The target is a DegV family protein from Mycoplasmopsis felis: MKNIAIVVDSSCGLTENQAKKLGLFYLPLIIEVDGKVYKDGIEVSSENLFEIFTLKSSKAITSATPIGYASELFTELSEKYDYIVVFPISQYLSSQYKFLKTLEKDFSKLRVIESVNISFTILEQINRFKDFYSKTQDIQWAIDECSKWNNELDITLIPKYNDYLVKGGRLSSAAATMAKIIKNRSFNKIWKW

The starting design is a 63-residue minibinder: MRRRVRVRIIADPETLEATFIYNDGRVYTTQLSPHVFIALLELKRRVKNVRYDPRTGTIHINR

Computed backbone of the complex, before any changes:
């Protein structure tokens, strides 16, 4: 039986501590708010995002896991595990998959899974991989089968206050005004694009 | 035959709480990460790989 390290990034919706409790290794994605860089799921979470991303914030952007962080983790795991299997954020939302995939040339034990998933559906893809692997002990077959999941999913996201995403309005005092407007908008209009 | 799985995610932008509703009736509640939330805000400037439907107010991921 092979010893497998399962790695997620922060897009799975867990903090690093929550992932650790599930036996998962962790790659923080990055957010930058007004020039300050935060490791997602470690230095910022859903519980405190709006303490740093406020009405006064002029810019918020995302980026992939820093290469040094990823390389250090994969070096450590290569010493302890037969395979390192990574389940990243949807390739439609980030360059994370494409970036991590290029590291397979440097880490022979590394397998980066093609993803169209976010949050809970990342965890579901992991459970599918584990199930397929437990049945066959064939890691390449388990990777191929859990990747077929990408062709079987149709994901629709419905913002509860959809004007936030169209107008970008989660800033503190503008967000308070928008929350009032959004609360009444369910009678009037859907997003304009 | 391929069996399509439809997942509707109802996301609260004030709390980042997300409810996952599967076409087979399963329902789960979890959190969106800050990174995913900000990535979705950026999408209004980059619409090629993710589509917003103005008639329903929904975002179609991986279509």
């Amino acid at each position: 039986m092979k010893n497998i390290a399962i790695v997620v990034d922060s897009s799975c919706g867990l903090t690093e501590n929550q992932a650790k409790k599930l036996g998962l290794f962790y790659l923080p994605l990055i957010i930058e708010v007004d020039g300050k860089v935060y490791k997602d799921g470690i230095e910022v979470s859903s519980e405190n995002l709006f303490e740093i991303f406020t009405l006064k914030s002029s810019k918020a952007i995302t980026s992939a896991t820093p290469i040094g962080y990823a390389s250090e983790l994969f070096t450590e795991l290569s010493e302890k595990y037969d395979y390192i299997v990574v389940f990243p954020i949807s390739q439609y939302l980030s360059s994370q998959y494409k970036f991590l995939k290029t590291l397979e040339k440097d880490f022979s034990k590394l397998r980066v899974i093609e993803s169209v998933n976010i949050s809970f559906t990342i965890l579901e893809q992991i459970n599918r991989f584990k199930d397929f692997y437990s049945k066959t002990q064939d890691i390449q077959w388990a990777i191929d089968e859990c990747s077929k999941w990408n062709n079987e999913l149709d994901i629709t996201l419905i913002p509860k206050y959809n004007d936030y995403l169209v107008k970008g309005g989660r800033l503190s005092s503008a967000a308070a005004t928008m929350a009032k407007i959004i609360k009444n908008r369910s009678f009037n209009k859907i997003w304009k694009w | 035959m391929r069996r399509r799985v439809r997942v509707r995610i109802i996301a609260d932008p004030e709390t980042l709480e997300a409810t996952f509703i599967y076409n087979d009736g399963r329902v789960y509640t979890t959190q969106l990460s800050p990174h995913v939330f900000i990535a979705l805000l950026e999408l209004k400037r980059r619409v090629k790989n993710v589509r917003y439907d103005p008639r329903t107010g929904t975002i179609h991921i991986n279509r």

The site has three parts. The binder's first and fifth strands pair with the target's backbone between Glu152 and Lys160. Its helix lies against target Ile31, Asp40, Leu49, Phe53 and Thr62, and its second and third strands cover target Ser119, Phe120 and Glu124. All structures and binding outcomes here are computed, not measured.

## Variant 1

Arg4Leu, Ala11Lys and Gln31Met replace binder residues touching target Asp154, Leu157 and Ser46, respectively. Predicted binding is about the same, so the starting design remains the current lead. Met31 loses the glutamine's hydrogen bonds, but Lys11 keeps the backbone pairing with target Ile158 and Lys160, which may matter more.

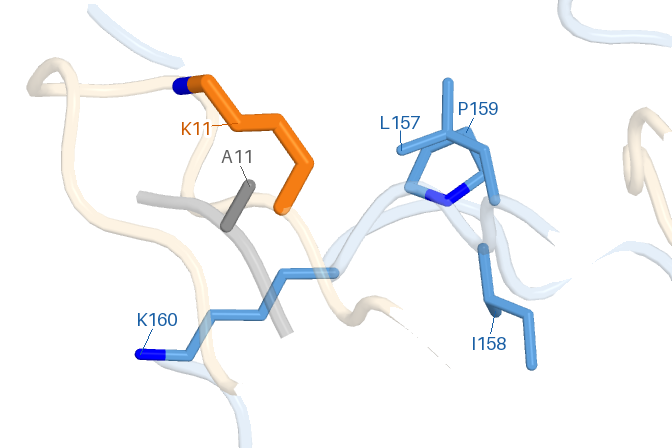
Ala11Lys near target Leu157 to Lys160, with the old side chain gray, the new one orange and target residues blue. Only one of the repeated predictions is pictured each time, with dashes for its possible hydrogen bonds; the text follows the consensus of the predictions, so the two can differ.

## Variant 2

Ala11Gly and Tyr22Asn come with Ala39Gln. Ala11 touches target Leu157, Tyr22 meets target Phe120 and Glu124, and Ala39 grazes target Leu93. The variant is predicted to bind more weakly. Gln39 gains a hydrogen bond, but the binder shifts, Asn22 has no lasting contact, and binder Arg26 loses its salt bridge to Glu124. Loosening that patch plausibly contributes.

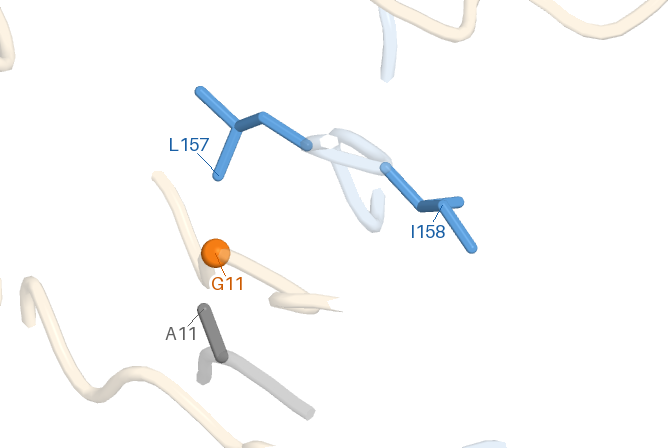
Ala11Gly beside target Leu157 and Ile158.

## Variant 3

Ala11Ser, Val36Leu and Val47Ile alter the alanine on target Leu157, a valine against target Ser11 and Ile118, and a loop valine with no stable partner. Together they are predicted to impair binding. Leu36 retains only Ile118, and binder His35 loses its hydrogen bond to target Ser63, so the extra bulk may unsettle the helix.

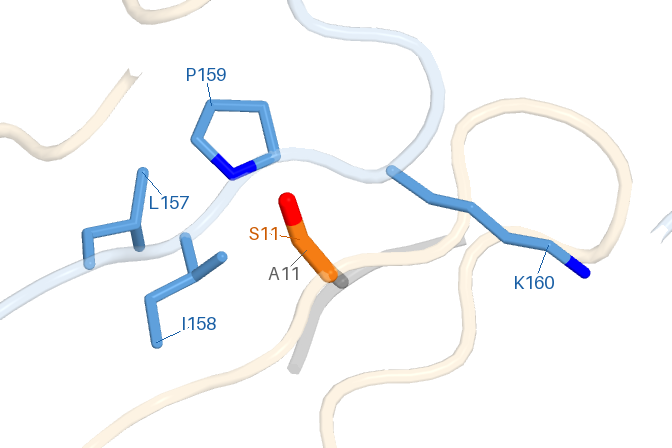
Ala11Ser alongside target Leu157 to Lys160.

## Variant 4

The replacements are Val36Met, Ile59Glu and Arg63Lys. Val36 touches target Ser11 and Ile118, Ile59 rests against target Leu157 and Trp191, and Arg63 forms a salt bridge with target Asp154. Binding is predicted to be weaker. The binder moves, losing that bridge and position 59's backbone pairing, and Glu59 meets target Phe187. A carboxylate among hydrophobic groups is a likely cost.

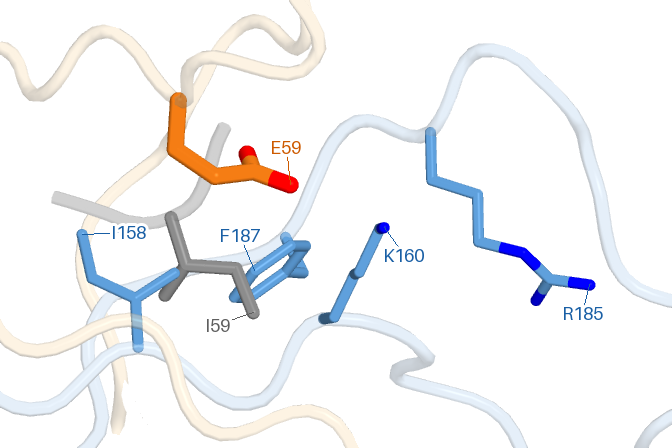
Ile59Glu near target Ile158, Lys160, Arg185 and Phe187, with the old binder overlaid on the new pose.

## Variant 5

Val5Leu, Tyr28Arg and Pro34Ala change residues lying on target Trp149, Phe120 and the Val44 to Leu49 stretch, respectively. The set is predicted to impair binding. Leu5 and Arg28 keep their partners, whereas Ala34 no longer reaches target Ser45 or Ser46. Proline may both fill this spot and brace the start of the helix.

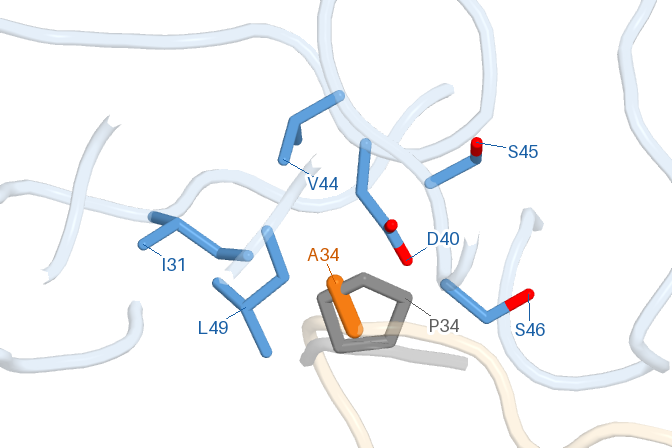
Pro34Ala among target Asp40, Val44, Ser45, Ser46 and Leu49.

## Variant 6

Phe20His alone replaces a second-strand ring resting on target Ser119, Phe120 and Thr121. This variant is predicted to bind more tightly and becomes the current lead. His20 stays against Phe120 while hydrogen-bonding to its backbone and to Ser119. The imidazole probably satisfies polar groups that a phenyl ring can only cover.

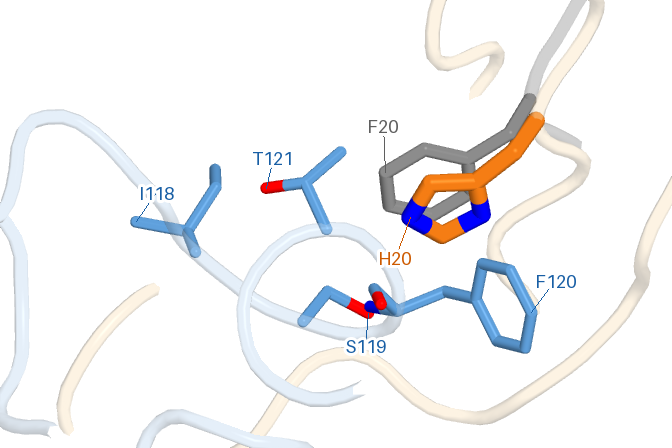
Phe20His beside target Ile118 to Thr121.

## Variant 7

Val5Ile, Glu42Asp and Ile59Val each add or remove one carbon. Val5 touches target Trp149 and Leu153, Glu42 hydrogen-bonds to target Thr62, and Ile59 meets target Leu157 and Trp191. Predicted binding holds level, and the current lead stays. Asp42 falls out of contact, while Ile5 and Val59 preserve their strand pairing, suggesting that the bonds to Thr62 are dispensable.

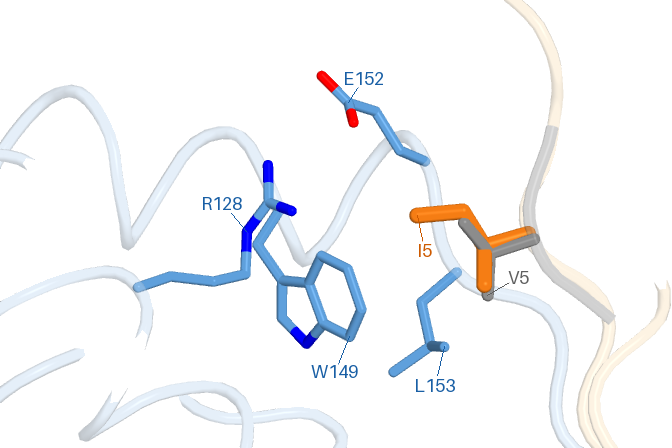
Val5Ile near target Trp149, Glu152 and Leu153.

## Variant 8

Ile38Phe enlarges a helix residue seated against target Ile31 and Ala60 to Thr62. The variant is predicted to bind about as tightly and is not kept. Phe38 retains Ala60 but turns toward target Leu49 and Phe53, apparently an even trade of hydrophobic surfaces.

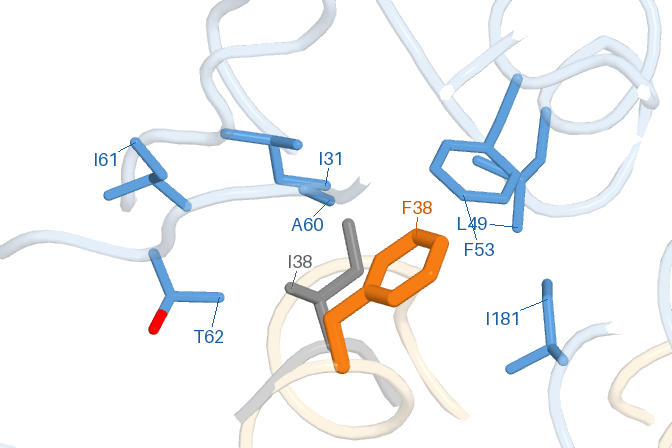
Ile38Phe among target Ile31, Leu49, Phe53 and Ala60.

## Variant 9

Gln31Lys replaces a third-strand residue hydrogen-bonded to target Ser46. Predicted binding is essentially unchanged, so glutamine stays. Lys31 still lies against Ser46 without that bond, which may be worth little more than a bond to water.

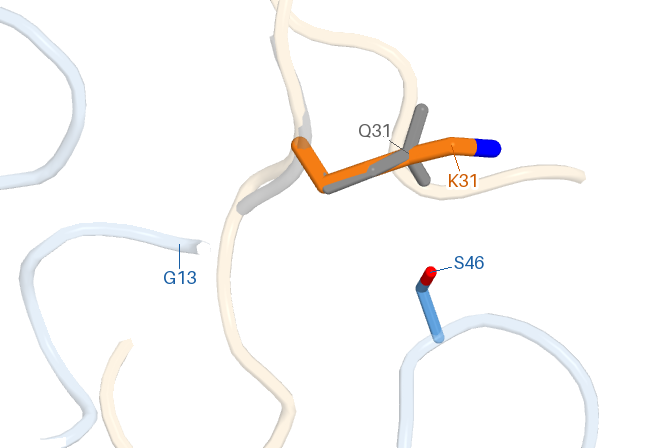
Gln31Lys near target Gly13 and Ser46.

## Variant 10

Gln31His puts a ring at the same contact with target Ser46. It is predicted to neither improve nor impair binding, and the current lead stands. His31 also keeps the contact without the side-chain hydrogen bond, consistent with a tolerant position.

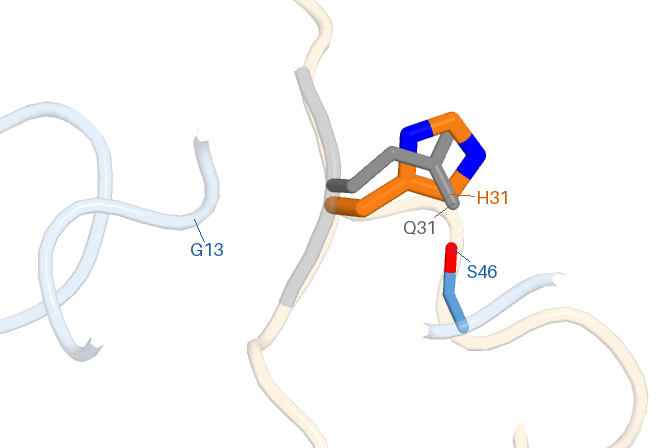
Gln31His beside target Gly13 and Ser46.

## Variant 11

Ala11Val, Tyr28Lys and Leu41Lys replace residues touching target Leu157, Phe120 and Phe53, respectively. The variant is predicted to bind far more tightly, and all three join His20 in the current lead.

Val11 keeps the strand pairing, Lys28 stays on Phe120, and Lys41 spans target Phe53 and Trp193, while binder Leu40 gains target Trp191. Valine favors strand geometry, and lysine can lay its long chain and positive charge against aromatic rings. Either could help, but no single replacement can be credited.

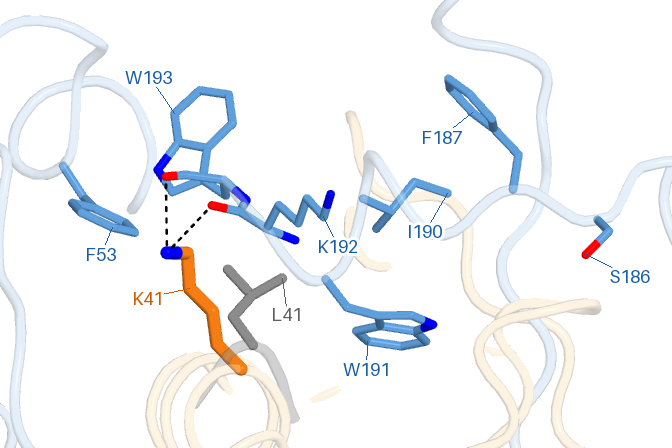
Leu41Lys near target Phe53, Trp191 and Trp193.

## Variant 12

Val5Ile, Pro13Lys and His20Phe alter the valine on target Trp149, a loop proline now against target Asp163 and Ile190, and the histidine bonded to target Ser119 and Phe120. They are predicted to impair binding. Ile5 keeps its contacts, but Lys13 only skims the target and Phe20 cannot make the histidine's hydrogen bonds. Both losses may contribute.

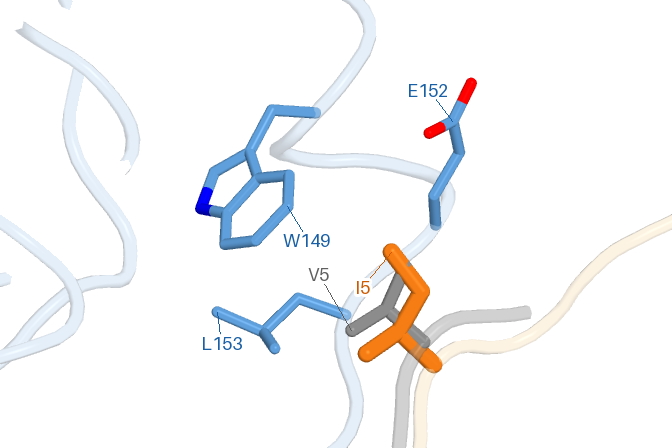
Val5Ile beside target Trp149, Glu152 and Leu153.

## Variant 13

Ile9Ser and Val11Asn accompany Ile38Val. Ile9 nestles among target Ile118, Ile155 and Leu157, Val11 pairs with the target's backbone, and Ile38 touches target Ile31 and Ala60 to Thr62. This variant is predicted to bind more weakly. Strand pairing survives, but Ser9 gives up its hydrophobic contacts and Val38 loses Ile31, suggesting that backbone bonds need nonpolar packing around them.

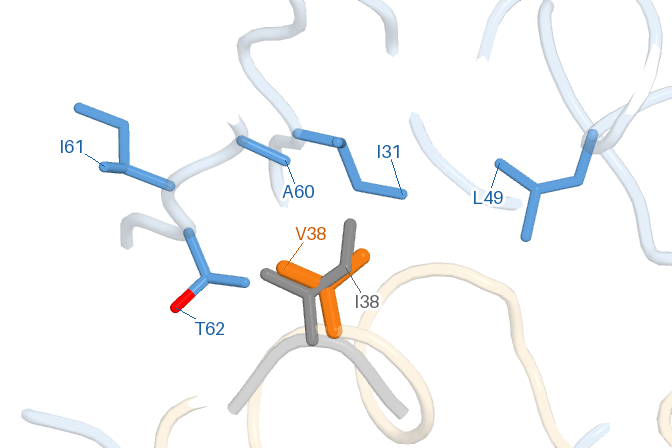
Ile38Val among target Ile31, Leu49 and Ala60 to Thr62.

## Variant 14

Here Pro13Arg and His20Phe come with His35Phe. Pro13 touches target Asp163 and Ile190, His20 bonds to target Ser119 and Phe120, and His35 bonds to target Ser63 beside Leu29. Predicted binding is comparable, and none is kept. Phe20 and Phe35 lose those bonds, but Arg13 bonds to the backbone of target Trp191 and Lys192, and Phe35 reaches target Ile89. The gains may offset the losses.

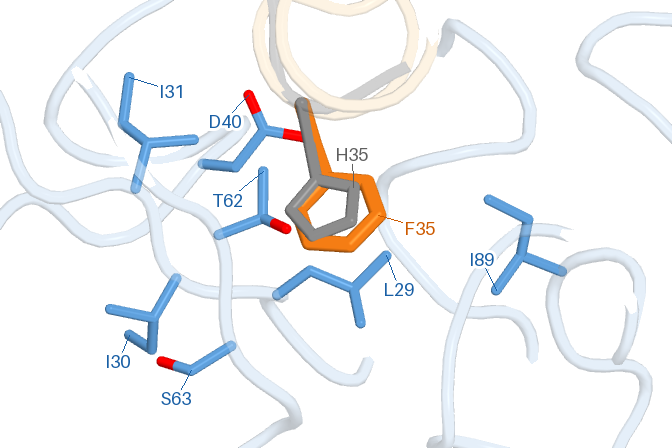
His35Phe among target Leu29, Ile31, Asp40, Thr62 and Ile89.

## Variant 15

Val11Glu alone changes the residue paired with target Ile158 and Lys160. The variant is predicted to bind far more weakly. Glu11 keeps that pairing, so its own contacts do not explain the drop. Since lysine was tolerated here in an earlier combination, negative charge near target Asp163 may be the difficulty.

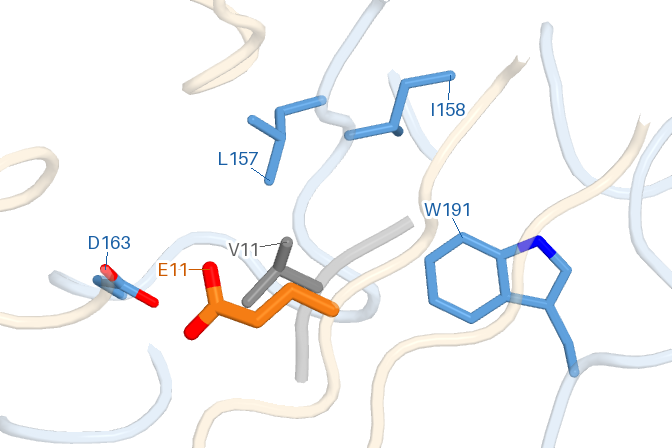
Val11Glu near target Leu157, Ile158, Asp163 and Trp191.

## Variant 16

Arg3Lys replaces a loop residue that just brushes target Glu152. Predicted binding stays about level, and arginine is retained. Lys3 is equally peripheral and carries the same charge, which probably explains the result.

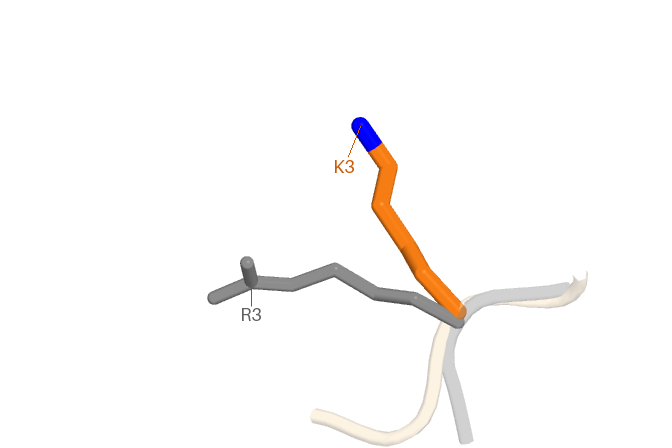
Arg3Lys, with no target residue near enough to show.

## Variant 17

Arg4Met, Ser33Gln and Ala39Met replace an arginine bonded to target Asn151 and Asp154, a serine against target Ser11, and an alanine grazing target Leu93. The combination is predicted to impair binding. Gln33 bonds to the backbone of target Gly13 and Ser46, and Met39 reaches target Ile89. However, Met4 loses the arginine's polar bonds and the first strand sheds hydrophobic contacts, which may outweigh those gains.

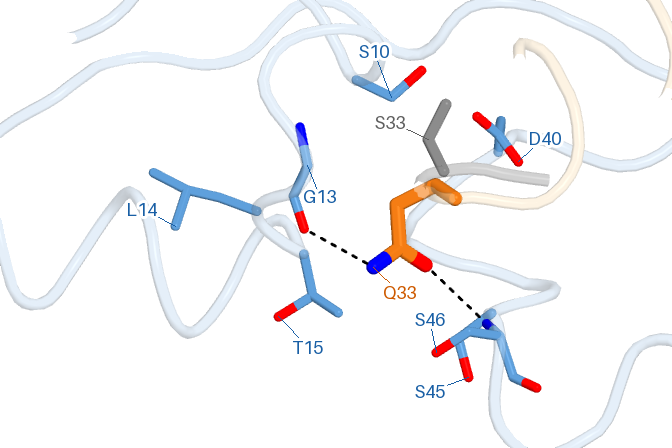
Ser33Gln near target Gly13, Leu14 and Ser46.

## The design and its site

The best design is variant 11, carrying Ala11Val, Phe20His, Tyr28Lys and Leu41Lys, and it is predicted to bind far more tightly than the start: MRRRVRVRIIVDPETLEATHIYNDGRVKTTQLSPHVFIALKELKRRVKNVRYDPRTGTIHINR

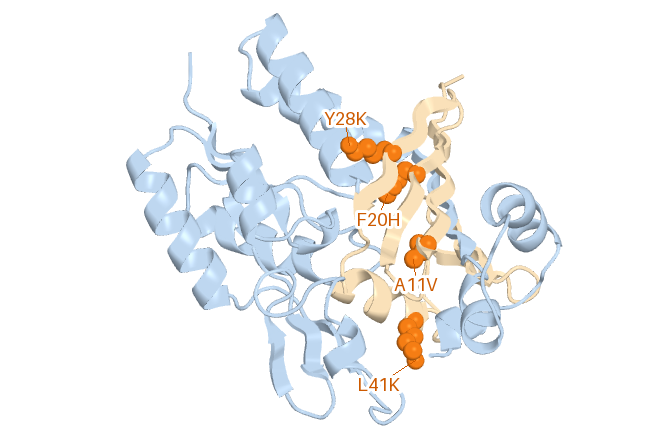
The final complex, with the target pale blue, the binder pale orange and side chains that differ from the start as orange spheres.

The predictions favor a binder that pairs with the target's Glu152 to Lys160 stretch and supports that pairing with nonpolar side chains at binder positions 5, 7, 9, 11, 59 and 61. In the binder's helix, Pro34 and a ring at 35 sit by target Asp40, followed by hydrophobic residues at 36, 37, 38 and 40.

Around target Ser119 and Phe120, the predictions favor a hydrogen-bonding ring at binder position 20, the only gain traced to one replacement, with binder Tyr22 and Arg26 holding target Glu124. Lysines at binder positions 28 and 41, lying against target aromatics, are favored as a set with Val11. Binder position 31 appears permissive.

The clearest thing to avoid is glutamate at binder position 11. With less certainty, because the replacements come in groups, the predictions also disfavor an acid at 59 and smaller side chains at 9, 22 and 34.